The target is 2-C-methyl-D-erythritol 2,4-cyclodiphosphate synthase from Dechloromonas aromatica.

Target sequence: MNFRVGQGYDVHKLVDGRKLILGGVEIPHPTGLLGHSDADALLHAITDALLGAVALGDIGRHFPDTDPRYKGADSRVLLRAAVALLAERGWRPVNVDATLIAQQPKLAPHAVAMVANVAADLGISPDCVNIKGKTNERLGYLGREEAIEAQAVALVERVG

Starting minibinder: MNKEKLKKEGYKTRSQASRKLNKMEKYHEKYKDDEDELDKEIKKTHDEVDEILMKFNKRSDKL

Predicted starting complex, target first:
């Protein structure tokens, strides 16, 4: 038993009065994502992919909004905690392929910083982290700028 | 046990899953007038990806 693959998915509403934080990067924007934490949909999808790969469920089972240790926490803390859970069970991340779907703002200017943050939190080379942006072509709730969605697939390997 | 071969199969499985997820963009045009059907197709795709991943993970667990 040497490798596993997991997927993650997350979506958050865009609302007034919240900062927009994606991939650990604060992006200037009139709206931000609604949630208990900083609502970083990209990091949540990656966290879910890692937890799913080792059959540990999802972010909500491990970091519930009723746990005061994680109230208001930035999602990079949650991601690093998930990596620690993988390590306790003898697993480590190998690579991540993620897609961020947001009509606005443009994500390309921030992609290098997002990759750097994710790579650092996973303890892997930036060459092993891919983050793609899509606009959803003005269609649906994503195209109407009502939400931002993220998808991730992660490969992990047994340490050993 | 050929760990390098299994790692390459893991990469291929991850890539297959990513491609299948990325093709969902076509659903937004196809179901642009029916968001309930869009949501059903998205969920169906996630379930199909889970099955692909589960097959690889189960096989890898046995090696």
């Amino acid at each position: 038993m040497n490798f596993r693959v997991g997927q993650g998915y997350d979506v958050h509403k865009l609302v007034d009065g919240r900062k927009l934080i994606l991939g650990g990067v604060e992006i200037p924007h009139p709206t931000g994502l609604l949630g208990h934490s900083d609502a970083d949909a990209l990091l949540h999808a990656i966290t879910d992919a890692l937890l799913g790969a080792v059959a540990l469920g999802d972010i909500g089972r491990h970091f519930p909004d009723t746990d005061p240790r994680y109230k208001g926490a930035d999602s990079r803390v949650l991601l690093r905690a998930a990596v620690a859970l993988l390590a306790e069970r003898g697993w480590r991340p190998v690579n991540v392929d993620a897609t961020l779907i947001a009509q606005q703002p443009k994500l390309a200017p921030h992609a290098v910083a997002m990759v750097a943050n994710v790579a650092a939190d996973l303890g892997i080379s930036p060459d092993c982290v891919n983050i793609k942006g899509k606009t959803n072509e003005r269609l649906g709730y994503l195209g109407r700028e009502e939400a931002i969605e993220a998808q991730a697939v992660a490969l992990v390997e047994r340490v050993g | 046990m050929n760990k390098e071969k299994l790692k390459k199969e893991g990469y291929k499985t991850r890539s297959q899953a990513s491609r299948k997820l990325n093709k969902m963009e076509k659903y937004h045009e196809k179901y642009k007038d029916d968001e309930d059907e869009l949501d059903k197709e998205i969920k169906k795709t996630h379930d199909e990806v889970d099955e692909i991943l589960m097959k690889f993970n189960k096989r890898s667990d046995k090696l």

All structures and changes in binding described here come from computation, not measurement.

We begin with S18I/S60F. S18, in the binder's first helix, hydrogen-bonds to target D97, and S60, in its second, to the backbone of target F3. The pair is computed to be strongly unfavorable, and the binder cannot be placed reliably. Both changes swap a small hydroxyl-bearing side chain for hydrophobic bulk, so lost hydrogen bonds or crowding could be responsible.

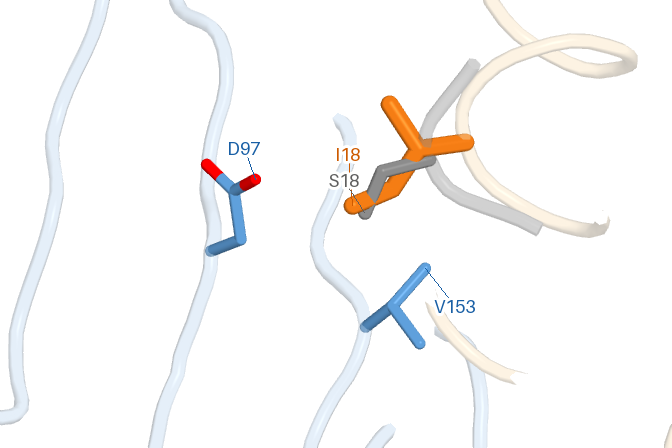
S18I near target D97 and V153, with the old side chain gray, the new one orange and the target's residues blue. The close-ups each come from a single predicted structure, whose polar contacts are dashed; a bond that most other predictions lack is treated as absent in the text.

Still on the starting design, consider T13I/N57D. T13 rests against target V5, while N57 lies along target R4 and hydrogen-bonds to the V5 backbone. The computed effect is very unfavorable. I13 only grazes V5, and D57 stays beside R4 but loses the backbone bond. Aspartate lacks asparagine's amide donor, which may be part of the cost.

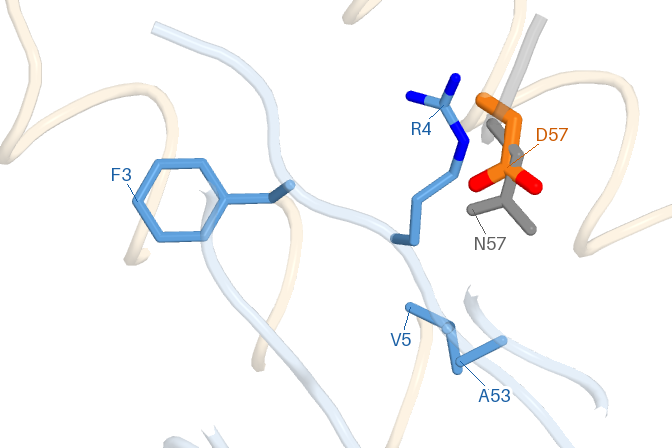
N57D with target F3, R4, V5 and A53.

D50A/N57Q alters the same asparagine, along with D50, which hydrogen-bonds to target Q7. This too is computed to be highly unfavorable, and no dependable complex emerges. Alanine cannot make the Q7 bond, and glutamine may be too long for the backbone bond at V5.

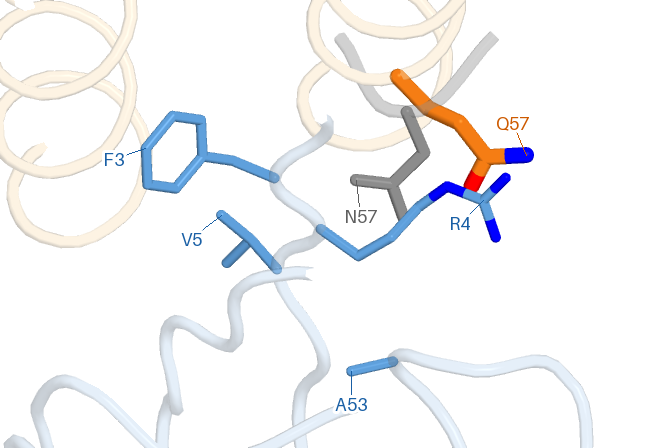
N57Q with target F3, R4, V5 and A53.

In E25R/D50N, the old E25 forms a salt bridge with target K134, and D50 again holds target Q7. The variant is computed to be favorable and becomes the template, the design we now build on. N50 keeps the Q7 bond. R25, despite the like charge of K134, lies against it and target I101, and hydrogen-bonds to target N136 and the T135 backbone. Binder L21 and N22 also gain bonds to target Q151. This broader contact may outweigh the lost salt bridge, though we cannot separate the two changes.

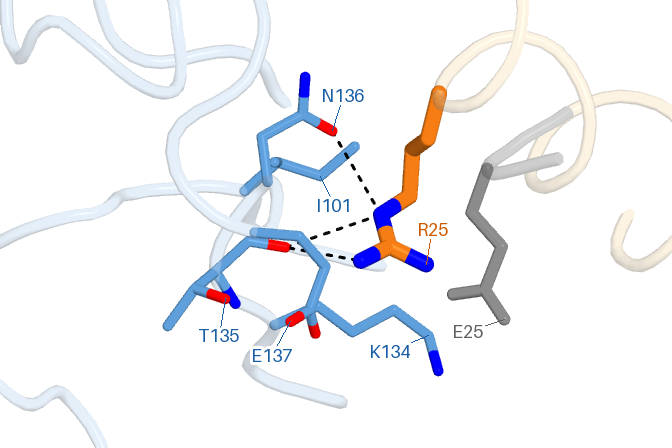
E25R with target I101, K134, T135, N136 and E137.

Next comes L21I/M24S, in the first helix. L21 touches target Q7 and Q151, with a backbone hydrogen bond to the latter, and M24 leans on target Y9. The result is computed to be sharply unfavorable. I21 keeps both neighbors but loses the bond, and S24 gives up Y9 to bond with Q151. A small polar group is probably a poor substitute for methionine against an aromatic ring.

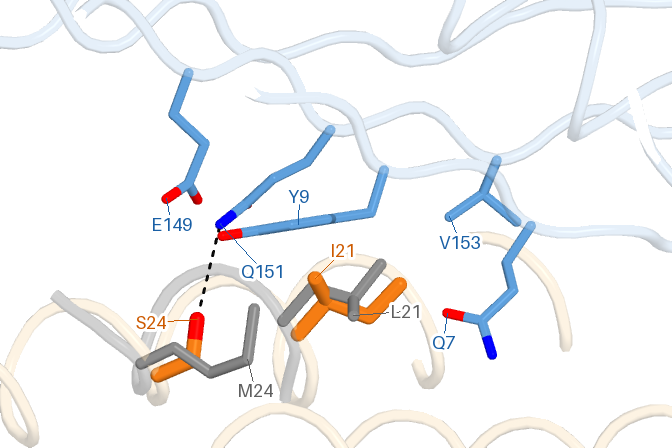
L21I and M24S with target Q7, Y9, E149, Q151 and V153.

Y11L/E29I changes a tyrosine that touches and hydrogen-bonds to target N95, and a glutamate that sits against target L139. It is computed to be favorable, so both changes join the template. L11 contacts target N95 and L155, and I29 contacts target E137 and L139. Binder H28 gains a bond to target E149, and binder K32 reaches L139. Isoleucine plausibly suits that leucine better than a carboxylate does, but its share of the gain is unknown.

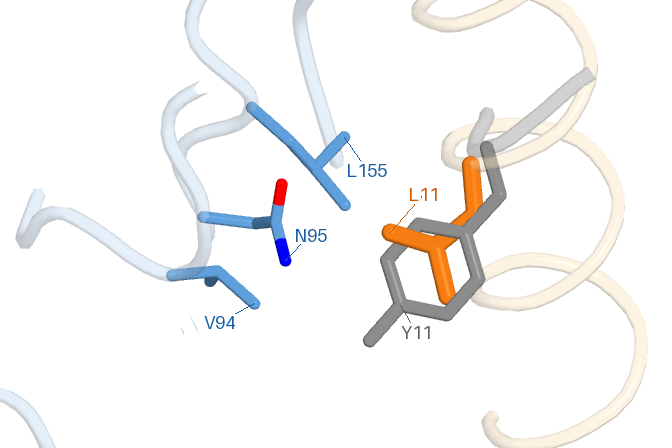
Y11L with target V94, N95 and L155.

Now take R14L/M24F. R14 hydrogen-bonds to target N95 and stretches across D97 and V153, while M24 touches target Y9 and Q151. The computation finds this strongly unfavorable and gives no trustworthy binding arrangement. Leucine cannot supply the N95 bond, and a rigid ring may not fit where flexible methionine does.

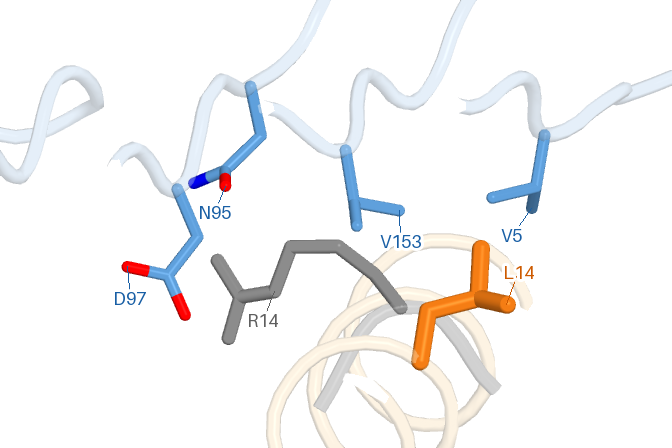
R14L, laid onto the template's pose, with target V5, N95, D97 and V153.

With L6I/K32A, we change a leucine touching target M1 and F3, and a loop lysine touching target L139. The variant is computed to be neutral, and the template stands. I6 retains F3 and A32 still reaches L139, suggesting that neither the M1 contact nor the lysine's charge matters much.

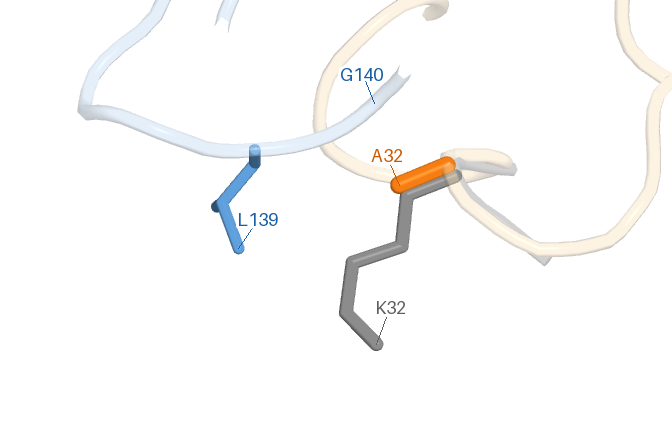
K32A with target L139 and G140.

N22Q/R25Q involves a richer network. N22 hydrogen-bonds to target T99 and Q151. R25 lies against target I101 and K134, bonds to the T135 backbone and now forms a salt bridge with E137. The computed effect is neutral. Q22 makes only glancing contacts, and Q25 keeps just the T135 bond. Apparently this template can spare much of that network.

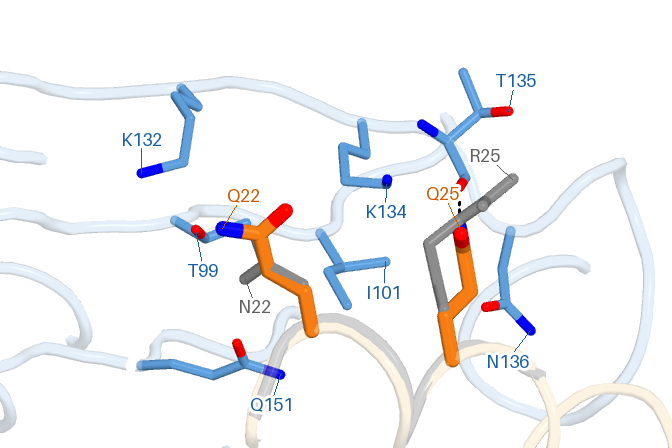
R25Q and N22Q with target T99, I101, K132, K134, T135, N136 and Q151.

In K7R/L11E, the lysine rests on target F3 and the leucine on target N95 and L155. Again the computed outcome is neutral. R7 maintains the F3 contact, and E11 hydrogen-bonds to N95, perhaps compensating for the lost hydrophobic contact.

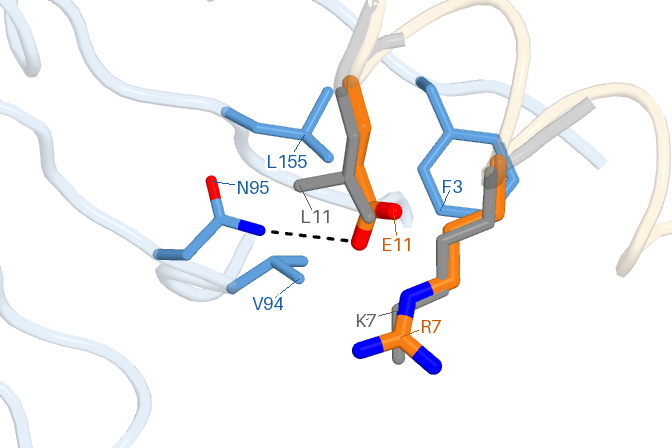
K7R and L11E with target F3, V94, N95 and L155.

L6N/F56L approaches target F3 from both helices: L6 touches it and M1, and F56 touches it and V5. Together the changes are computed to be highly unfavorable, leaving the binder's position uncertain. One side chain turns polar and the other shrinks, which likely weakens the hydrophobic cluster around F3.

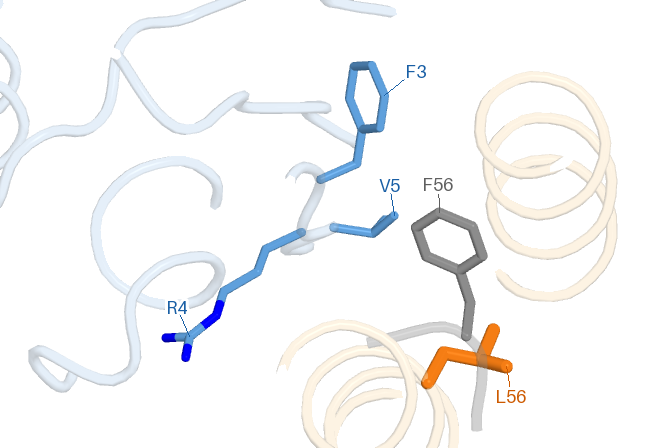
F56L with target F3, R4 and V5.

M24D/E35V replaces the methionine against target Y9 and Q151, and a second-helix glutamate that merely brushes target Y141. This is computed to be very unfavorable, with no reliable docking. Because E35 touches so little, suspicion falls on placing a short, charged aspartate beside Y9.

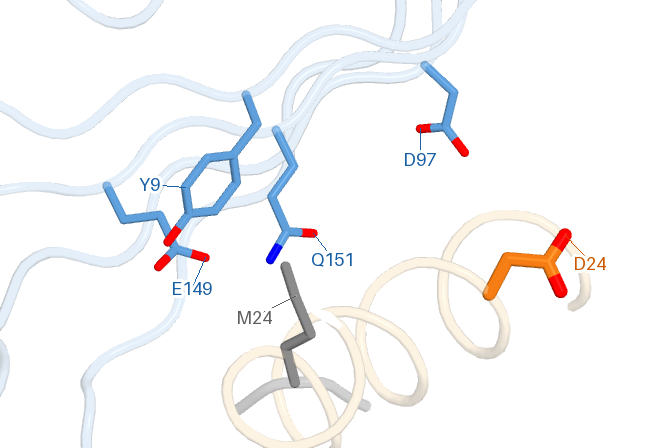
M24D, laid onto the template's pose, with target Y9, D97, E149 and Q151.

R25Q/F56V combines the arginine spanning target I101, K134, T135 and E137 with the phenylalanine covering target F3 and V5. The computed change is strongly unfavorable. Q25 keeps its T135 bond, but V56 loses V5, and binder K3 and K7 come away from F3. Since R25Q was tolerated alongside N22Q, the loss of the aromatic ring is the likelier cause.

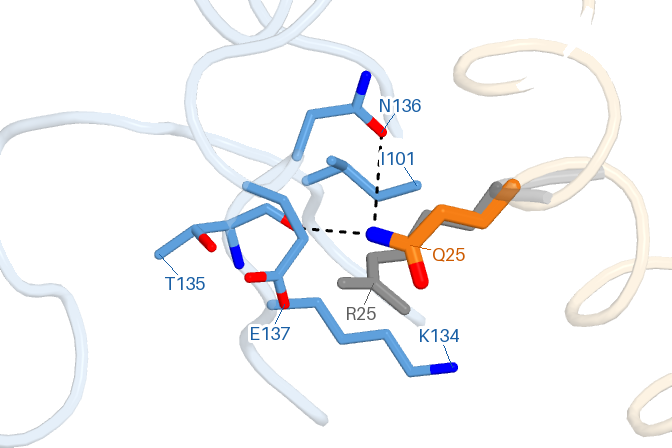
R25Q with target I101, K134, T135, N136 and E137.

N2R/E35D moves to the margins, where binder N2 has no lasting contact with the target and E35 only skims target Y141. The pair is computed to be unfavorable. R2 remains unengaged and D35 still skims Y141, so the contacts do not explain the result.

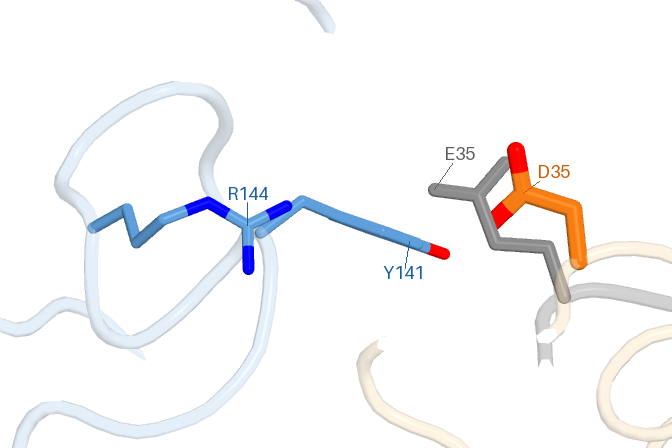
E35D with target Y141 and R144.

R14Q/R25S removes two arginines, one across target N95, D97 and V153, the other across target I101, K134, T135 and E137. It is computed to be neutral, and we keep the template. Q14 preserves the old contacts and adds bonds to the N95 and V153 backbones, while S25 hardly reaches the target. Hydrogen bonding at position 14 may therefore matter more than charge.

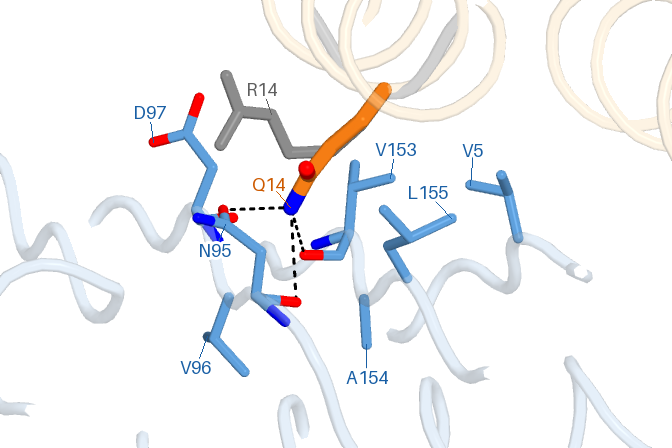
R14Q with target V5, N95, V96, D97, V153, A154 and L155.

R25L/V49P changes that same R25, together with a second-helix valine that touches target Q7. The outcome is computed to be sharply unfavorable. L25 keeps I101 and K134 but no polar bonds, and P49 still touches Q7. Serine at 25 was tolerated without those bonds, so the probable culprit is proline, which disrupts a helix's backbone hydrogen bonding.

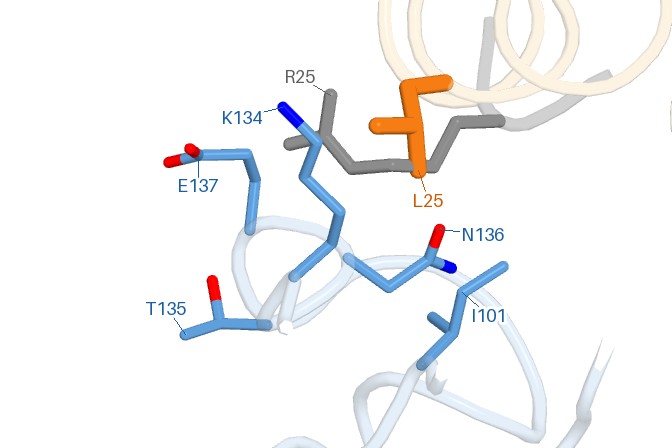
R25L with target I101, K134, T135, N136 and E137.

L11K/R25Q replaces the leucine on target N95 and L155, and the arginine bridging to target E137. The computed effect is neutral. K11 makes only faint contact and Q25 again holds the T135 backbone, consistent with both positions being forgiving.

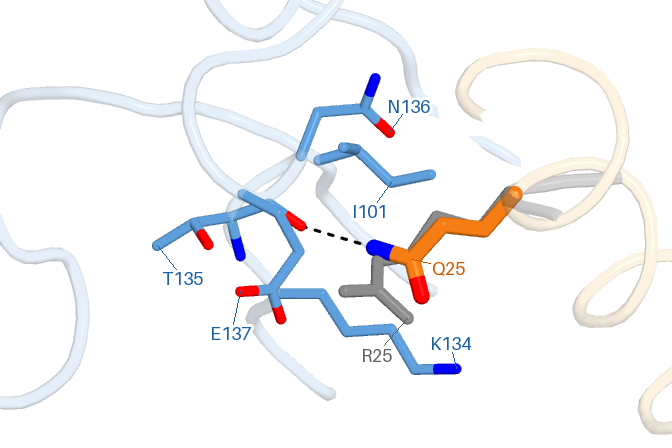
R25Q with target I101, K134, T135, N136 and E137.

The best design overall is thus the template carrying Y11L/E25R/E29I/D50N. It is computed to be far more favorable than the start, with a confidently predicted interface.

Final sequence: MNKEKLKKEGLKTRSQASRKLNKMRKYHIKYKDDEDELDKEIKKTHDEVNEILMKFNKRSDKL

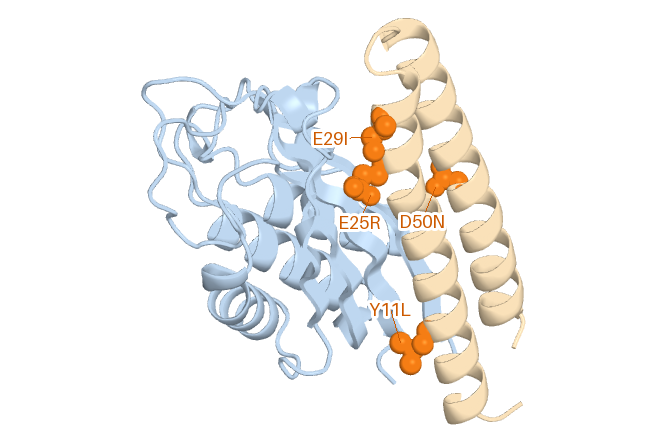
The final complex, with the target pale blue, the binder pale orange and side chains that differ from the start as orange spheres.

So what does this target want? Because the changes came in pairs, our assignments are inferences. The predictions favor hydrophobic cover in three places: aromatic F56 and leucine or isoleucine at binder position 6 around target F3, M24 against target Y9, and I29 against target L139.

They also favor well-fitted polar groups along the target's strands: arginine or glutamine at binder position 14 for target N95, S18 for D97, N50 for Q7, and N57 and S60 for the backbone at V5 and F3. Binder positions 7, 11, 22, 25 and 32 appear more tolerant, including of some polar replacements.

The predictions argue against shrinking F56, replacing M24 with a short polar residue or a rigid ring, trading the hydrogen-bonding side chains on those strands for hydrophobic ones, altering N57, and putting proline in the second helix.